Designing a minibinder against an Hsp20-like protein from Angomonas

A phenylalanine on one of the target's β-strands marks the site, with a second phenylalanine and a leucine in the loop just before it. The target is a putative protein from Angomonas, annotated as Hsp20/alpha crystallin family with the HSP20-like domain found in ArsA; the sequence may cover just one domain.

Target sequence: MFDFFMDRGGNFPAMDLLESADSYKLFADMPQVKKEDIKINTEEGNLLCISGKRISNYSNEDQHDIVFNERLFGSFKKCLRLREPINVDGVSAQFQDNVLSVTIPKVQSTKSKSFIDIN

Starting design, a 68-residue minibinder: DELFIYSMFYDENKGAKYGHIFYNNKLFKIFAKDNKYYLYLIDLDDGSYLKKYKAKDEKEVIKIVKSL

Computed backbone of the complex, before any changes:
Amino acid sequence: MFDFFMDRGGNFPAMDLLESADSYKLFADMPQVKKEDIKINTEEGNLLCISGKRISNYSNEDQHDIVFNERLFGSFKKCLRLREPINVDGVSAQFQDNVLSVTIPKVQSTKSKSFIDIN
Amino acid sequence: DELFIYSMFYDENKGAKYGHIFYNNKLFKIFAKDNKYYLYLIDLDDGSYLKKYKAKDEKEVIKIVKSL
């Protein structure tokens, strides 16, 4: 049974999320996405969100008719709830060969305290 | 320990959004156009849809998912 709304997309970018004691690592396949269009941010509920825009490599100005097109182009947002709190300031990312790689440190169990030196 | 994935893709040419949510071992597909949201509960074994829901916005989509 084929349902028109079962659809063409919504699973872009394809992602892997890995976990260790100290961190998460995320890998995302992002062909036709420019590095400057990628945003990584956190949202309420310990969500890590990745958004951007996938740009077609052809336009209405091309001298060819579309016979069919299976790729979706446009804006995307994908959010993952992380089980453990993260150190946002320590997040680092690299975009190379159409793969986004993100290293996400977990919050270490550090108790807040005032430390005053006595000289 | 609730796994939560939210994904949305806006196709500007068609004015439509396509997405999915995975939450509490349930998969939902999302279609939105003309400010109307449709949410479909998907059978994980064969990919057929089990039930359809309507929502007015993404906030209501999330509320429905969490209520199930």

The structures and binding effects described here are all computed, and only experiments could confirm them.

That strand phenylalanine is target F76. The binder lays its first strand alongside, with backbone hydrogen bonds from F4, Y6, M8 and Y10 to target R81, C79, K77 and S75, respectively. Each step edits the working design, the best one so far, and is judged against it. Edits always refer to binder residues.

Step 1. Binder Y6 and M8 hydrogen-bond through their backbones to target C79 and K77, while K29, on the third strand, only grazes target M6 and D7. Suppose we swap in Y6W, M8W and K29M. Would that be an upgrade for binding? Result: No, a predicted downgrade. Both tryptophans keep the backbone bonds, and M29 settles against target F2, F5 and M6, while binder H20 trades target N11 for M6. The added bulk may fit poorly, but the three edits cannot be separated here.

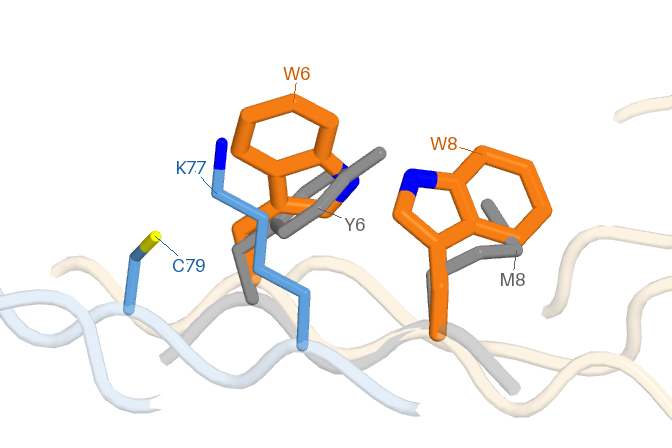
M8W and Y6W beside target K77 and C79, with old side chains in gray, new ones in orange and target residues in blue. Only one of the repeated predictions is pictured each time, with dashes for its possible hydrogen bonds; some don't hold up in repeat predictions, and the text doesn't count them.

Step 2. G19, on the binder's second strand, brushes target G10. Which better describes the G19R variant: a stronger binder than the working design, or a weaker one? Result: A far weaker one, by prediction. The complex has no reliable arrangement. Glycine has no side chain, so a plausible reading is that arginine needs room this spot cannot offer.

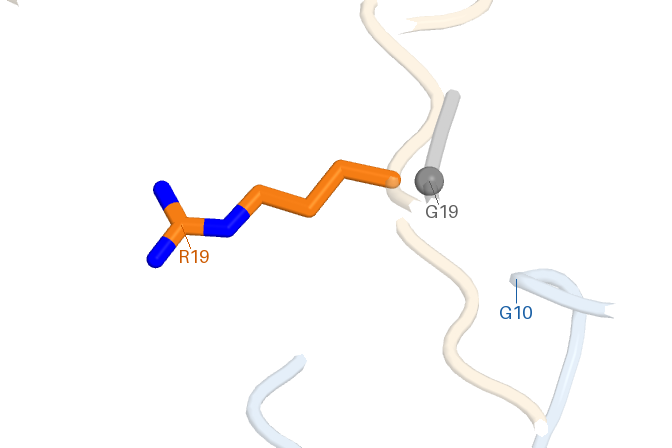
G19R near target G10, with the variant laid onto the earlier design's pose.

Step 3. K14 sits in a binder loop, close to the like-charged target R8. If you try K14R, what outcome would you anticipate? Result: A predicted improvement, and this becomes the working design. The like charges remain close, but R14 now rests against R8, and binder F9 picks up target R54. Arginine's flat, charge-spreading end group can stack on another arginine, which may make it the better neighbor.

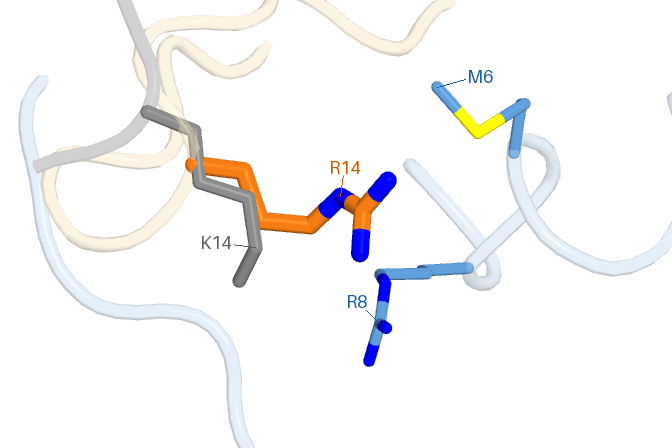
K14R with target M6 and R8.

Step 4. In the working design, loop residue Y49 lies against target D3. Would swapping in Y49V be an upgrade? Result: No, the prediction is more of a wash, so tyrosine stays. V49 touches target M6 instead, and binder F9 loses target R54. The large ring apparently adds little that a small nonpolar side chain cannot match.

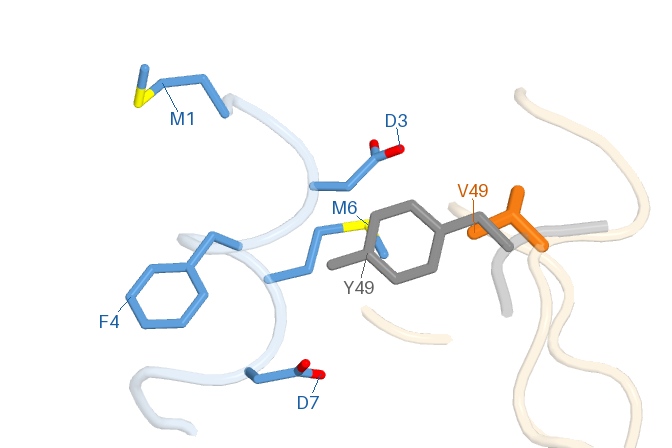
Y49V with target M1, D3, F4, M6 and D7.

Step 5. Binder F4 lies against target L47 and R81, F9 nestles among target F12, R54, L72, F73, G74 and F76, and F31 touches target M6. Is a variant with F4W, F9M and F31L a stronger binder or a weaker one? Result: A weaker one, as modelled. W4 keeps the old contacts, M9 loses G74, and L31 has no steady partner. Binder E2 and Y49 also let go of target R81 and D3. Removing two aromatic rings may loosen the fit, though no single edit can be blamed.

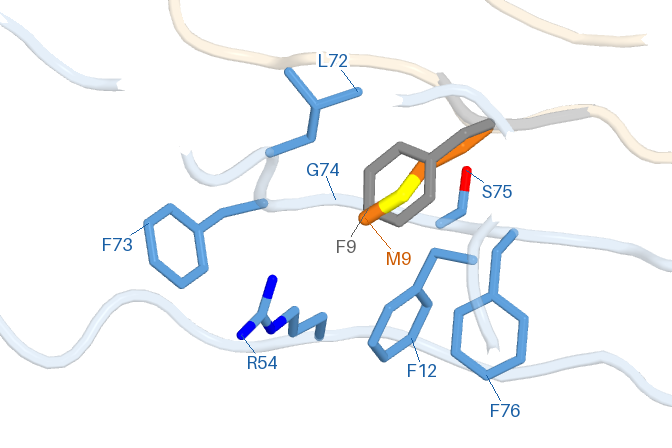
F9M among target F12, R54, L72, F73, G74, S75 and F76.

Step 6. Binder M8 meets target K77 through a backbone hydrogen bond. What would you anticipate from M8I? Result: Essentially no predicted change, and the edit is set aside. I8 makes the same bond. Isoleucine suits β-strands, and a contact made by the backbone probably has no special need for methionine.

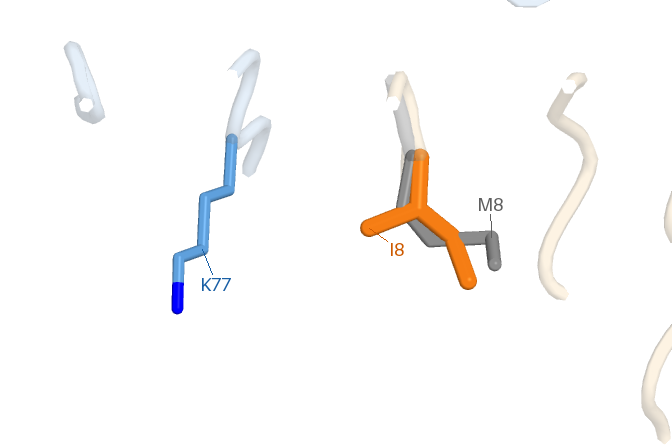
M8I beside target K77.

Step 7. Binder E2 has a backbone hydrogen bond to target R81, F4 lies against target L47 and R81, and F9 occupies the patch around target F76. Suppose we introduce E2N, F4A and F9E. Is that an upgrade? Result: No, a large predicted downgrade, with no dependable docking. Two rings are gone and a charge replaces one of them in largely nonpolar surroundings. Either change could be costly, but their shares are unknown.

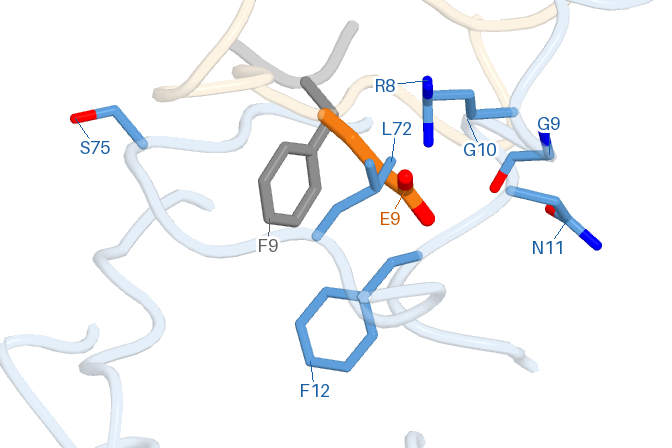
F9E near target R8, G9, G10, N11, F12, L72 and S75, with the variant laid onto the earlier design's pose.

Step 8. F31, on the binder's third strand, touches target M6. Does F31Y make a stronger binder or a weaker one? Result: Neither; it is predicted to bind about equally, and F31 stays. Y31 leans on target F5 instead, and binder F9 loses target R54. The ring seems to exchange one nonpolar partner for another, with no evident benefit from the hydroxyl.

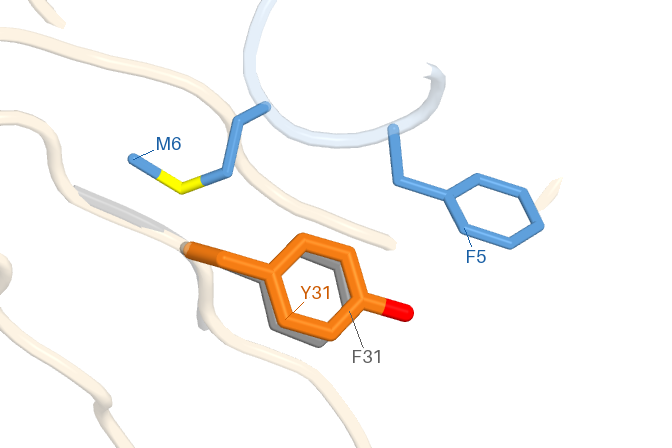
F31Y with target F5 and M6.

Step 9. Binder F9 sits in the patch around target F76, and Y18 rests on target R8 and L72. Binder E12 forms a salt bridge with target K53, bonds to the backbone of F73 and touches G74. What would you anticipate from F9L, E12M and Y18F together? Result: A predicted decline. L9 retains only F12, L72 and F76; M12 holds F73 but loses the salt bridge; F18 shifts to target F5 and G9. Binder R14 also comes off target R8. Any of these losses may contribute, and a new hydrogen bond from binder K29 to the target M6 backbone does not compensate.

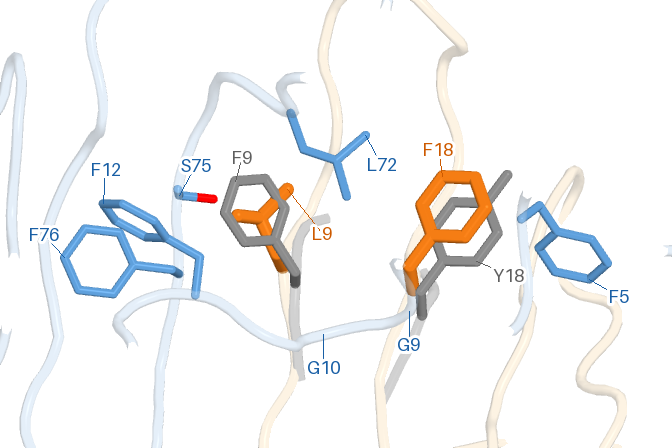
F9L and Y18F with target F5, G9, G10, F12, L72, S75 and F76.

Step 10. Binder D11 touches target L72, E12 pairs with target K53, and Y49 lies against target D3. Suppose we swap in D11Y, E12V and Y49R. Would binding get an upgrade? Result: No, a large predicted downgrade. No trustworthy pose emerges. Valine cannot form the salt bridge, and replacing two neighboring acids might disturb the end of the pairing strand, but the cause is not isolated.

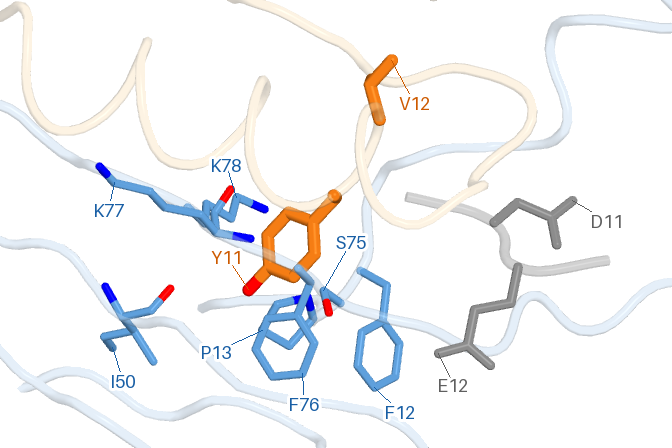
D11Y and E12V near target F12, P13, I50, S75, F76, K77 and K78, with the variant laid onto the earlier design's pose.

Step 11. Y40, on the binder's fourth strand, has no steady target partner in the working design. Is the Y40F variant stronger or weaker? Result: Neither; predicted binding is equivalent, so Y40 remains. F40 just grazes target F2, and binder Y49 loses target D3. This far out on the interface, the hydroxyl probably matters little.

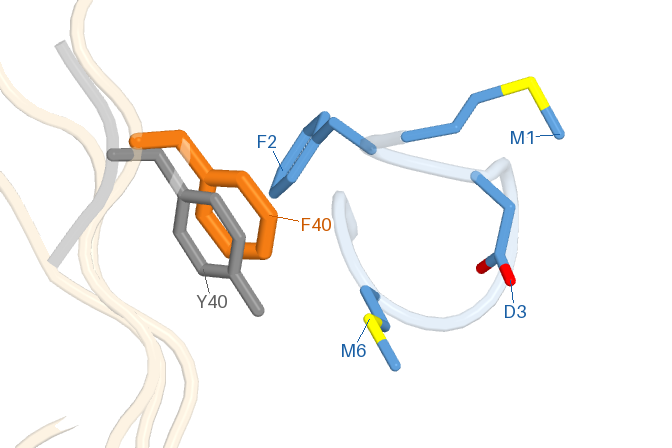
Y40F with target M1, F2, D3 and M6.

Step 12. We return to binder M8 and its backbone bond with target K77. If you try the polar edit M8Q, what would you anticipate? Result: Essentially no change in the prediction, and M8 is kept. Q8 preserves the bond and also rests against K77. Taken with step 6, this suggests that a medium-sized side chain here can be polar or nonpolar.

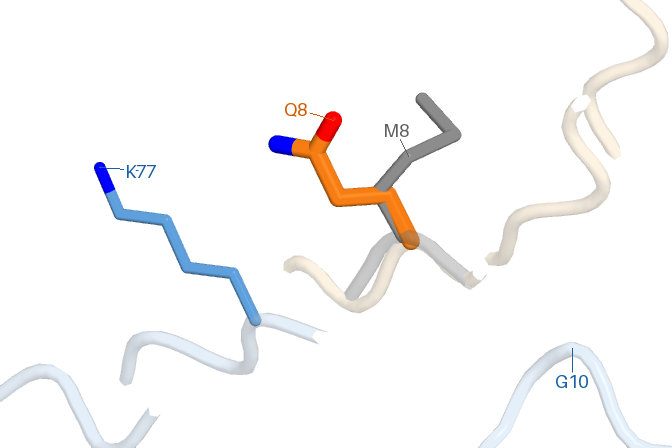
M8Q with target G10 and K77.

Step 13. Binder F9 touches target F12, R54, L72, F73, G74 and F76. Suppose we make F9L on its own. Is that an upgrade? Result: No, a predicted downgrade. L9 no longer reaches R54, F73 or G74, and binder E2 loses its bond to target R81. Leucine is nonpolar too, so the likely shortfall is size and shape: a broad, flat ring covers this patch better. This edit could account for some of the decline in step 9.

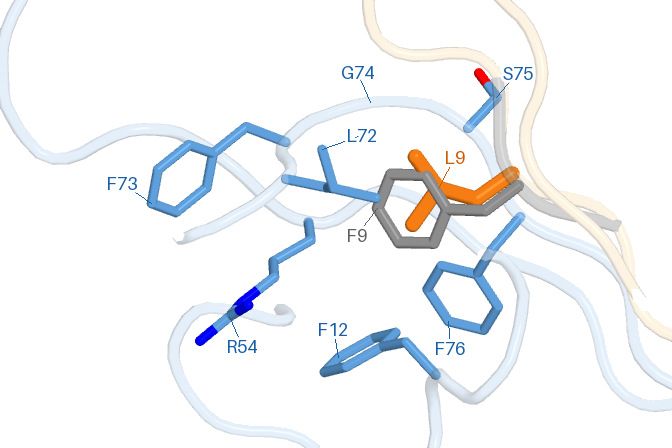
F9L among target F12, R54, L72, F73, G74, S75 and F76.

Step 14. Binder E12 has its salt bridge to target K53, along with contacts at F73 and G74. Which describes the E12K variant, stronger or weaker? Result: Weaker, according to the prediction. The backbone bond to F73 survives, but the salt bridge and G74 contact vanish, and binder E2, F9 and R14 lose target R81, R54 and R8, respectively. Reversing the charge removes an attraction and probably adds repulsion from K53.

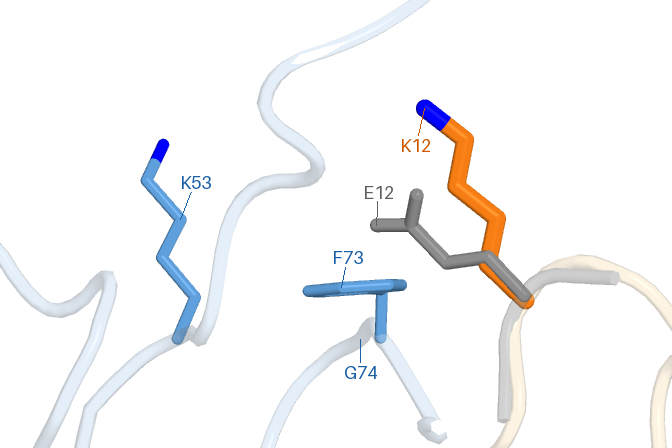
E12K with target K53, F73 and G74.

Step 15. Next door, binder D11 lies against target L72. What outcome would you anticipate from D11E? Result: Essentially no predicted change, so D11 stays. The longer acid keeps L72 and forms a salt bridge with target R8, while binder F9 and Y49 lose target R54 and D3. Water competes for exposed charges, which may be why the new pair brings no net gain.

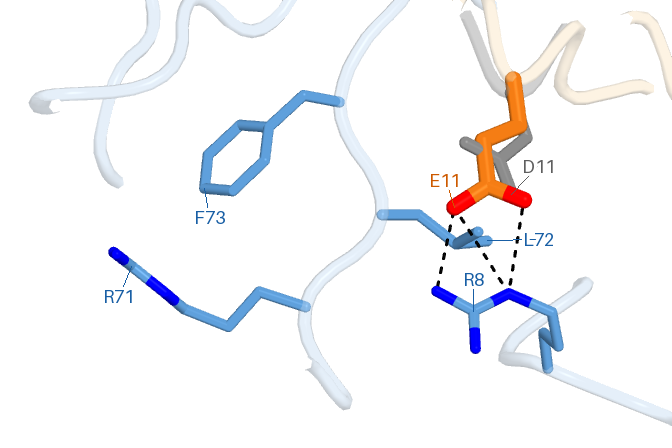
D11E with target R8, R71, L72 and F73.

Step 16. I5, in the binder's pairing strand, rests against target L80. Would swapping in I5D be an upgrade? Result: No, a large predicted downgrade. D5 still touches L80, while binder F9 and H20 lose target R54 and N11. Those contact changes seem too small to explain it. More likely, aspartate is a poor strand former and its charge is costly beside a leucine.

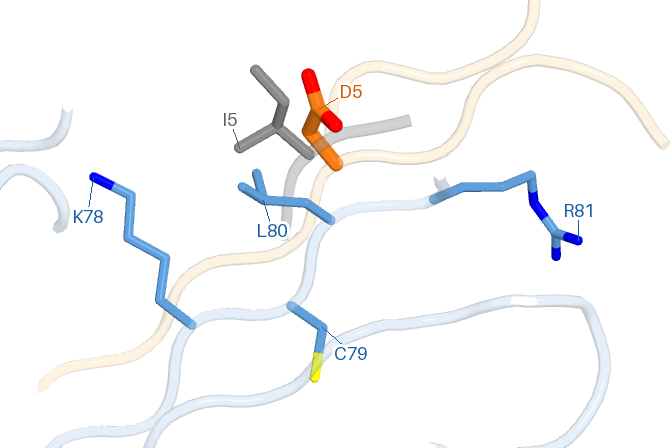
I5D with target K78, C79, L80 and R81.

Step 17. Binder M8 still bonds to the backbone of target K77. With M8W alone, do we get a stronger binder or a weaker one? Result: A weaker one, as computed. W8 keeps the bond and lies against K77, and binder H20 gains a hydrogen bond to the target N11 backbone, so the contacts do not explain the drop. Since isoleucine and glutamine are tolerated, tryptophan may simply be too bulky, here and in step 1.

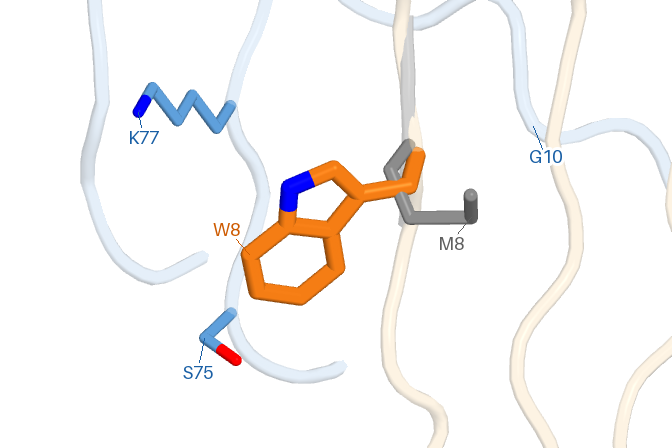
M8W with target G10, S75 and K77.

Step 18. Binder F4 lies against target L47 and R81, Y6 bonds to the backbone of target C79, and Y40 has no steady partner. What would you anticipate from F4Y, Y6F and Y40F? Result: Essentially no predicted change, and none is carried forward. Y4 keeps the old contacts, F6 adds packing against C79, and F40 meets target F2 and M6, while binder F9 loses target R54. Every ring is preserved, which probably leaves the fit much as it was.

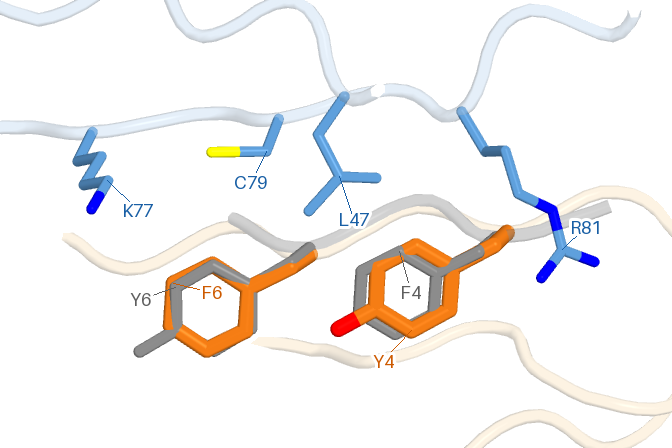
F4Y and Y6F with target L47, K77, C79 and R81.

Step 19. Binder E2 and M8 have backbone bonds to target R81 and K77, and H20, on the second strand, touches target N11. Suppose we swap in E2N, M8I and H20E. Is that an upgrade? Result: Yes, a predicted upgrade, and all three edits are kept. N2 only grazes R81, while I8 and E20 preserve the old contacts. Binder F9 gains target S75 and K29 gains target D7, as I5 and Y49 lose target L80 and D3. M8I alone is neutral in step 6, so the gain may come from the other edits or the combination. An acid could suit this lysine- and arginine-rich site, but no new salt bridge appears to support that idea.

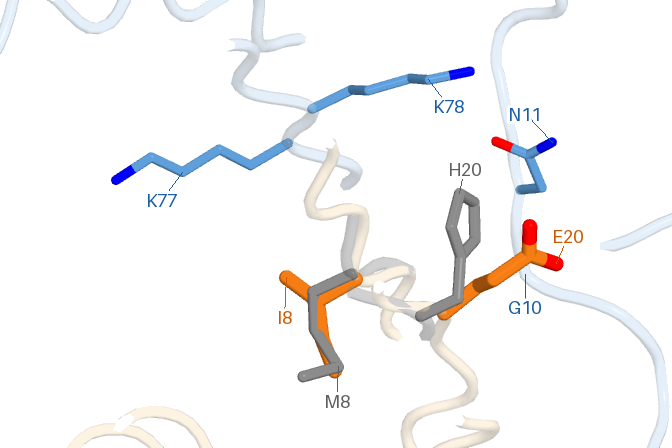
M8I and H20E with target G10, N11, K77 and K78.

The best design overall therefore carries E2N, M8I, K14R and H20E. It is predicted to bind far better than the starting design, with a confidently modelled interface in which R14 also hydrogen-bonds to target N69.

Final design: DNLFIYSIFYDENRGAKYGEIFYNNKLFKIFAKDNKYYLYLIDLDDGSYLKKYKAKDEKEVIKIVKSL

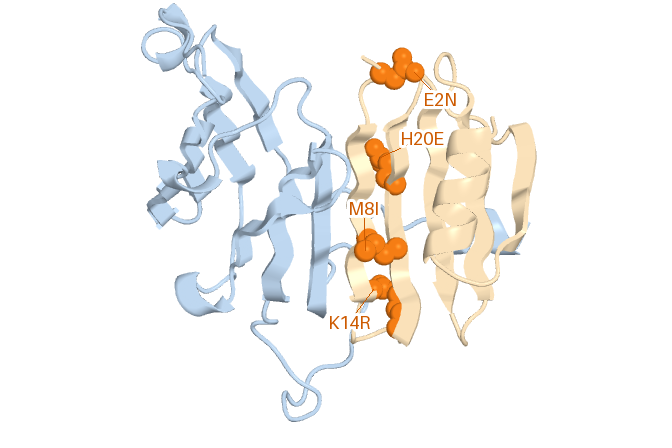
The whole final complex, with the target in pale blue, the binder in pale orange and the side chains that differ from the start as orange spheres.

What does this target want from a binder? The predictions favor a strand that pairs with target S75 to R81 through the backbones of binder positions 4, 6, 8 and 10. On that strand, they favor phenylalanine at 9 to cover the patch around target F12, L72 and F76, and a nonpolar strand former such as isoleucine at 5. Phenylalanine or tyrosine appears to serve at 4 and 6, and a medium-sized side chain at 8. In the following loop, they favor glutamate at 12 facing target K53, and arginine over lysine at 14 beside target R8. Asparagine at 2 and glutamate at 20 are supported only as part of their combination, while positions 11, 31, 40 and 49 tolerate the single substitutions tried.

The predictions argue against aspartate at 5, tryptophan at 8, a smaller side chain such as leucine at 9, a positive charge at 12, and arginine in place of glycine at 19. They also caution against judging an edit by added contacts alone, since a new salt bridge or extra packing can leave expected binding unchanged or even accompany a decline.